The starting design was a 120-residue nanobody set against an aminomethyltransferase folate-binding domain-containing protein from Alphaproteobacteria. It sat over a target helix and the loop that follows it. Every structure here, and every verdict on whether a change helped or hurt binding, was computed rather than measured.

Target sequence: MTATRLFDRAVIRLSPREGSGESVADFLQGLVTSDVRKLLPVWTGLLSPQGKALFDFVVWPAGADMLIDCEAAAADALVRRLSMYRLRKAIDIARDDGVSVHWRAHLGDAAAADPRLPGLGERWIAAIDAADPDESETGADAAWLAHRLALGVTEGRAELGDGETLWLECNAAELHGVSFTKGCFVGQENTARMNWRQKVNRRLVVVPLARSDEKRRRVAYPELGLAVDHLRIEDIAPELAPAWLTAGLS

Starting nanobody: EVQLLESGGGLVQPGGSLRLSCAASGFDLDESVMSWVRQAPGKGPEWVSAIVWDVGITDYADSVKGRFTISRDNSKNTLYLQMNSLRAEDTAVYYCAKIDPLYYFYFDYRGQGTLVTVSS

A model of the two together, with the target as the first chain:
């Protein structure tokens, strides 16, 4: 059995307090870039008011609750940021260390396709106490990294930046991480302006490390021979643009 | 170092208005929830209002909703409380506070306060 657990991911659970009448979906809907009242799971972002990416994550349904599948290293910061926006709403926001995020490269069973691209494979959340012996000793993080970078998909704070990169520069439109028809979200005004005026002149792109522009490099992956660069569109060699991105570059 | 400096308190008749100000420095306001808290003579502190600084989301205690308005001016790093239709029960020392978002109603820091007296 091939390992499926992504140890670099954590799950945040948002729950309405019993009897409060609070809606977690309504709470998230006013904050994140995607429509969380439609089909889940969905990939989305939480932006600064200026439209810069702060966090990216996948939102999952869980009855009255919602689950946020995010970087483990950023989970505490994300809990704190969401708690700021909660104010006195009766919503509990905390890491759920009883569940884990899983992935495999090929579609097959009832598990959901990754909402960004079908080619990314299947993704799901499962209880940890049901651990497969292979999963207890190894994880799928290295395989996930190699697989997503081979498809040119960027994610996470190291690649997207922390308040440094416009959401559309993160390829959010092409990867289904933004809705312009859902109503308000944090940073919407600038994000919509950049989209409407076609002022998105740069993109995050996965490139061979040997061809990476050191001044534009966000992160290097020497073991894979790859890097993530933040390039002007005219500087992206056509053969390096993945098919799902190419239409967005014109 | 965190510094919060309130001003604008005073004596006002019932039905009157005042605007309180709080000059803030020494911390990242864009990652902060700011609040007004009041303490009437002989009573414990009472939360009045809060604002999430970067996005401007606000909330109010039921006792002041519709009469008080919290706001901020990013260019001046200043928090405001516009108080209208003042009542005798609004008499208190008003404090500007930085709230810990994980423990709502818990103050990390507060200023020295400004006295508001509503009296005929």

Residues are numbered sequentially along each chain, not by an antibody scheme. The binder's V33 in CDR1 and V52 and V55 in CDR2 covered a hydrophobic patch made of target M84, Y85, L87 and V186. Around it, binder D54, D59 and D100 formed salt bridges with target R81, R88 and R80, respectively. In CDR3, P101 rested on the helix and Y104 lay against target L87 and R88.

Each variant was compared with the reference, meaning the best design up to that point.

## Variant 1: positions 57 and 104

With I to R at position 57 and Y to L at position 104, affinity was predicted to decrease. In CDR2, R57 made fuller contact with target L87 than the isoleucine had. But L104 only grazed L87 and gave up the tyrosine's contact with target R88, while binder V33 also lost L87. Those losses may have outweighed the gain, and the starting design remained the reference.

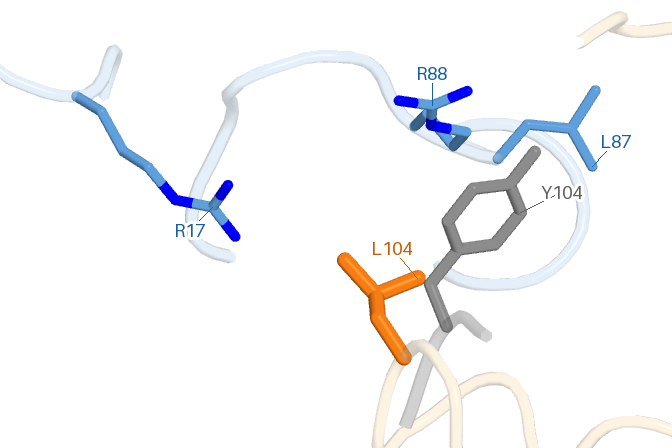
Y to L at position 104, with the old side chain in gray, the new one in orange, and target R17, L87 and R88 in blue. Throughout, dashed lines are the polar contacts of just the one model drawn; the discussion ignores those that don't recur across predictions.

## Variant 2: positions 55 and 104

For the variant with V to F at position 55 and Y to L at position 104, predicted affinity declined sharply. V55 had fitted against target Y85 and V186, and now the binder could not be placed reliably. A phenyl ring may be too bulky there, though its effect cannot be separated from the loss of Y104.

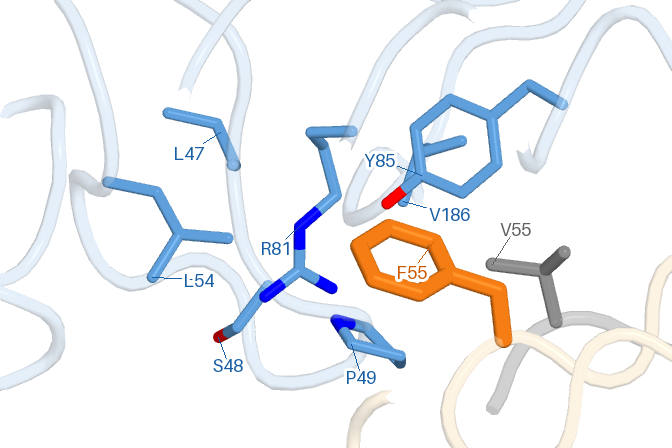
V to F at position 55, among target residues including P49, R81, Y85 and V186.

## Variant 3: position 32

Relative to the reference, S to I at position 32 seemed to disfavor the modelled complex. Either side chain at this CDR1 position only brushed target M84. Elsewhere, binder E31, V55 and I57 gained contacts, but D54 lost its hydrogen bond to target Y85, and binder D59 and Y60 lost their polar links to target R88. The larger residue may have nudged the binder out of position.

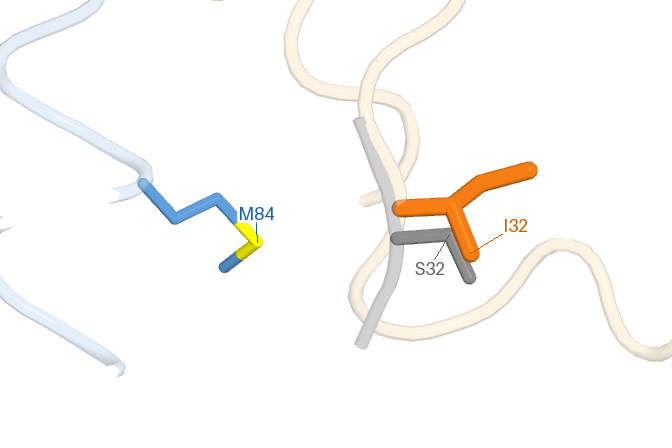
S to I at position 32, beside target M84.

## Variant 4: position 33

After V to D at position 33, affinity was expected to fall steeply. The valine had nestled against target M84 and L87, and with aspartate no dependable binding arrangement emerged. The likely reason is the cost of stripping water from a charged group and placing it among nonpolar side chains.

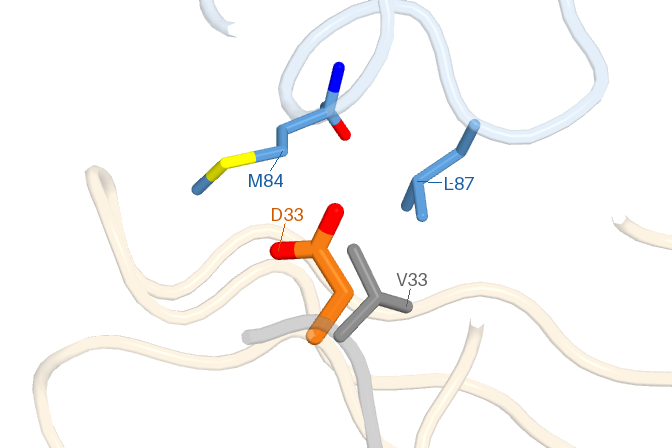
V to D at position 33, laid onto the reference's pose, with target M84 and L87.

## Variant 5: positions 101 and 102

With P to V at position 101 and L to Y at position 102, predicted affinity improved. V101 kept the proline's contacts with target R80 and M84 and its backbone hydrogen bond to target R86, but let go of S83. Where L102 had skimmed the helix, Y102 settled against target R80 and S83. Binder D54 lost contact with target P49.

An aromatic ring offers arginine a broad surface to lie on, which may explain the gain, although neither change was tested alone. Both went into the new reference.

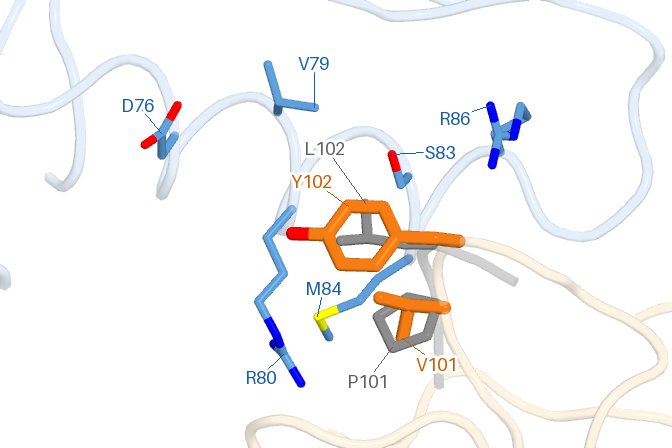
P to V at position 101 and L to Y at position 102, near target R80, S83, M84 and R86.

## Variant 6: positions 52 and 58

Against the new reference, V to K at position 52 with T to S at position 58 was predicted to strongly disfavor complex formation. V52 had sat among target M84, Y85 and L87, whereas T58, also in CDR2, had scarcely reached L87. The variant found no convincing placement. A lysine in the hydrophobic patch is the likelier culprit, but the pair leaves that unproven.

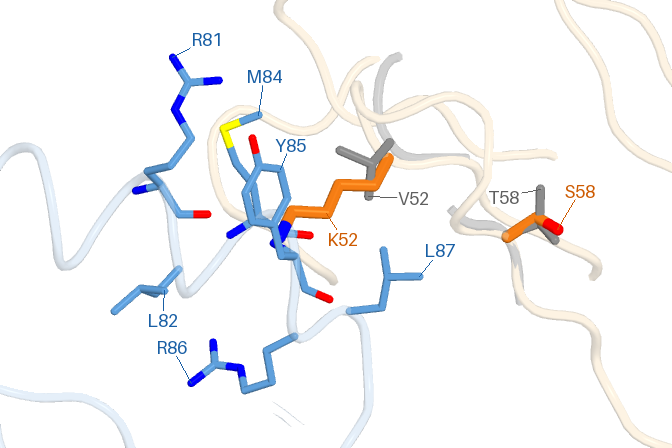
V to K at position 52 and T to S at position 58, laid onto the reference's pose near target M84, Y85 and L87.

## Variant 7: position 102

Following Y to E at position 102, affinity was expected to drop markedly. The tyrosine's contacts with target R80 and S83 vanished, and the glutamate formed no lasting ones of its own. An acid near an arginine looks attractive, but this position seemed to depend more on packing than on charge.

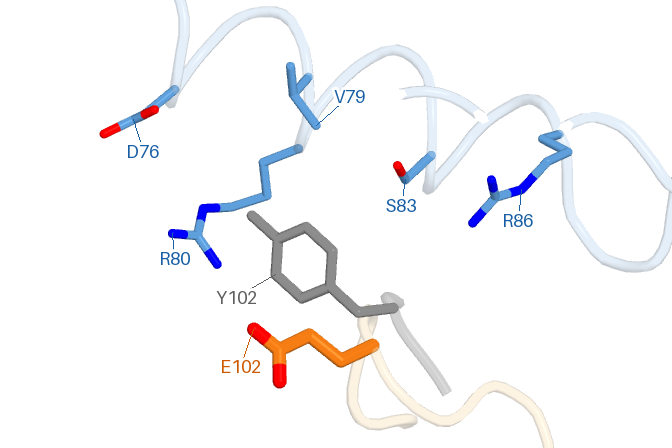
Y to E at position 102, with target D76, V79, R80, S83 and R86.

## Variant 8: positions 31 and 33

For E to Q at position 31 combined with V to S at position 33, computed affinity declined greatly. In the reference, E31 in CDR1 formed salt bridges with target R80 and R81, but neutral Q31 kept only the backbone hydrogen bond to R80. S33 traded nonpolar contact with target M84 and L87 for a hydrogen bond to the M84 backbone. Binder D54, D59 and Y60 also lost polar links to target Y85 and R88. The new bond was apparently poor compensation.

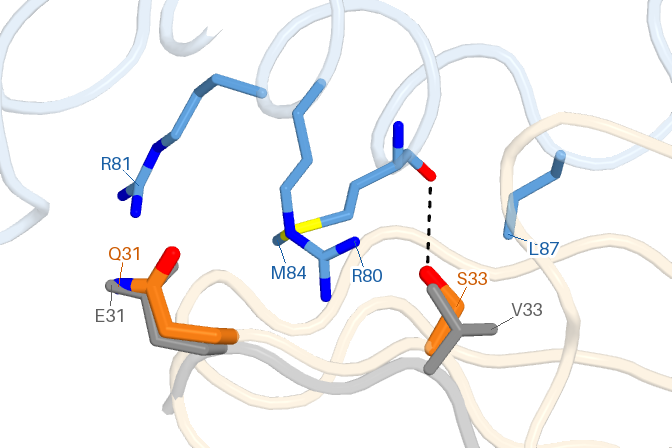
E to Q at position 31 and V to S at position 33, with target R80, R81, M84 and L87.

## Variant 9: positions 33 and 104

Compared with the reference, V to A at position 33 and Y to N at position 104 appeared to weaken the modelled complex. Alanine hardly reached target M84 and L87. N104 hydrogen-bonded to the target's L87 backbone, replacing the ring's contacts with L87 and R88. Binder A50 picked up L87, but D59 and Y60 lost their bonds to target R88, and Y102 slipped off target S83. The smaller side chains probably left the patch less well covered.

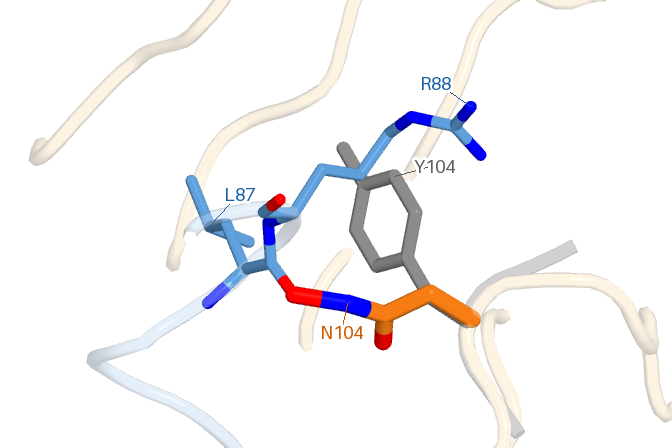
Y to N at position 104, with target L87 and R88.

## Variant 10: position 54

With D to V at position 54, affinity was predicted to increase. This CDR2 change gave up a salt bridge to target R81 and a hydrogen bond to target Y85 for nonpolar contact with target P49. Binder Y102 gained a backbone hydrogen bond to target R86, while Y104 lost touch with target L87.

The aspartate's bonds may not have repaid the cost of partly burying its charge, a cost valine avoids. This variant became the reference.

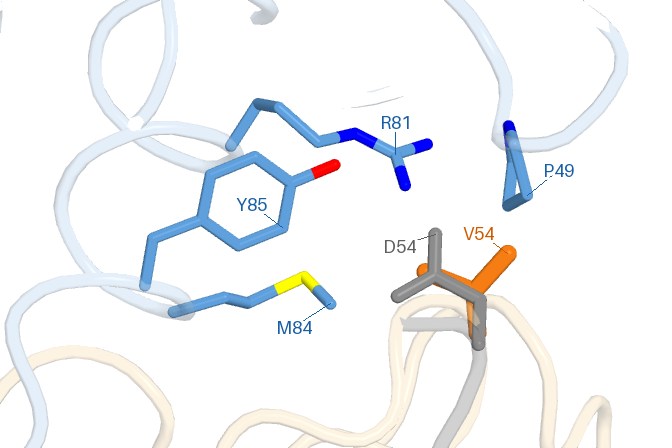
D to V at position 54, with target P49, R81, M84 and Y85.

## Variant 11: position 107

For F to I at position 107, predicted affinity declined. Neither residue at this CDR3 position held a contact with the target, so the effect was presumably indirect, perhaps through the loop's shape. Binder Y104 gained contact with target R86 and hydrogen bonds to the target backbone at R88 and K89. Meanwhile, binder D59 and Y60 lost their bonds to R88, and V101 left target R80.

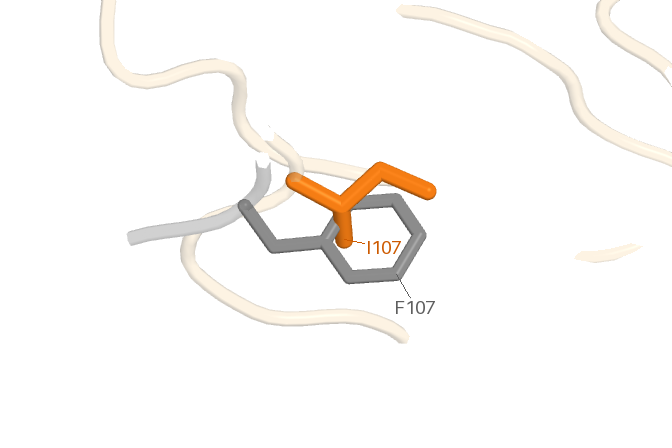
F to I at position 107, with no target residue close enough to draw.

## Variant 12: positions 57 and 104 again

On the current reference, I to R at position 57 with Y to L at position 104 was predicted to strongly disfavor binding. I57 had by now come to rest against target Y85, and arginine exchanged that contact for a hydrogen bond to the backbone of target G30. L104 still met target R88, but binder V33 lost target L87 and Y102 lost its bond to target R86. The pair cost more than in variant 1, possibly because I57 now had more to lose.

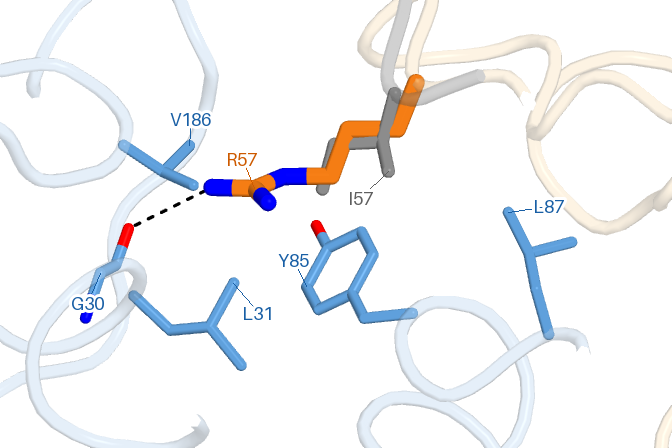
I to R at position 57, with target G30, L31, Y85, L87 and V186.

## Variant 13: positions 57 and 105

Given I to R at position 57 and F to D at position 105, affinity was expected to decrease. R57 again left target Y85 for the G30 backbone, and binder V33 again lost target L87. Position 105 in CDR3 made no persistent target contact before or after. A backbone hydrogen bond from V101 to target R86 and contact between Y104 and target L87 apparently did not make up the difference.

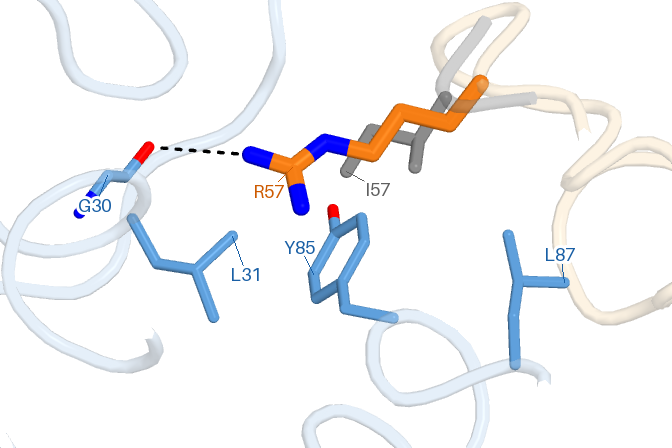
I to R at position 57, beside target G30, L31, Y85 and L87.

## Variant 14: positions 57 and 103

For I to R at position 57 with Y to D at position 103, modelled affinity declined. R57 bonded to the backbone of target G30 and leaned on target L31 instead of Y85. Neither residue at position 103 in CDR3 engaged the target steadily. Binder V101 gained a backbone bond to target R86 as Y102 lost its own, and V33 and V55 lost target L87 and P49, respectively.

Every variant with R57 separated V33 from target L87. That casts suspicion on the arginine, though it was never tried alone.

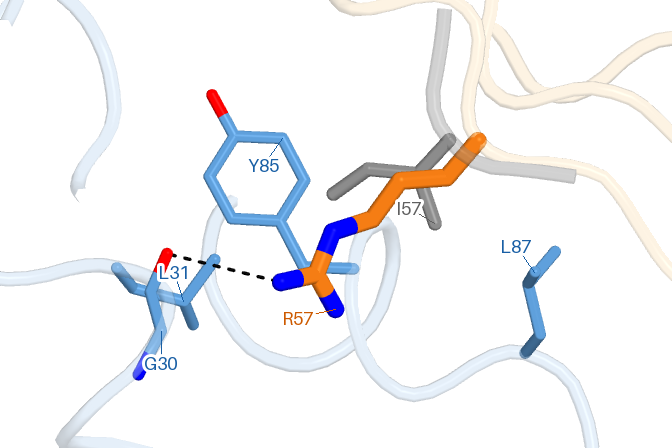
I to R at position 57, near target G30, L31, Y85 and L87.

## What the predictions favor

The best design overall was variant 10, carrying D to V at position 54, P to V at position 101 and L to Y at position 102. It was predicted to bind better than the start, with a confidently modelled interface.

Final sequence: EVQLLESGGGLVQPGGSLRLSCAASGFDLDESVMSWVRQAPGKGPEWVSAIVWVVGITDYADSVKGRFTISRDNSKNTLYLQMNSLRAEDTAVYYCAKIDVYYYFYFDYRGQGTLVTVSS

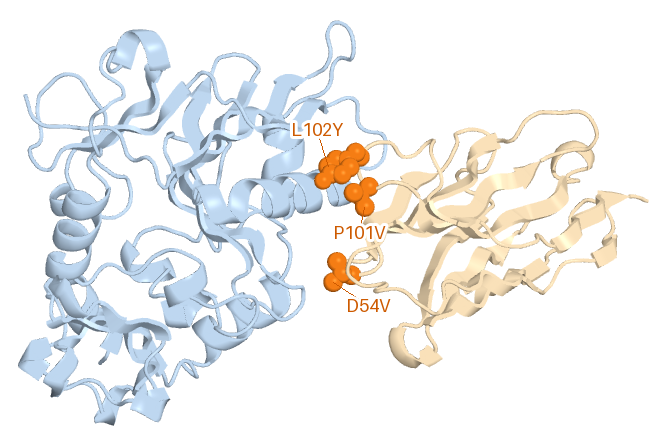
The final complex, with the target in pale blue, the binder in pale orange, and the changed side chains V54, V101 and Y102 as orange spheres.

The predictions favor compact hydrophobic side chains at the center: binder V33 and V52 on target M84 and L87, V54 and V55 by target P49, and V52, V55 and I57 on target Y85. In CDR3 they favor V101 paired with an aromatic Y102 along the helix, and probably a tyrosine at 104 against target R88.

Charge appears to belong at the rim. There, binder E31 pairs with target R80 and R81, while binder D59 and D62 pair with target R88, supported by the framework's W47 and the Y60 backbone.

The predictions argue against aspartate at 33 or 54, glutamate at 102, and isoleucine at 32 or 107, even though those last positions make little or no target contact. Less firmly, because the changes came in pairs, they discourage shrinking 33 or 104, enlarging 55, neutralizing 31, or placing a positive charge at 52 or 57.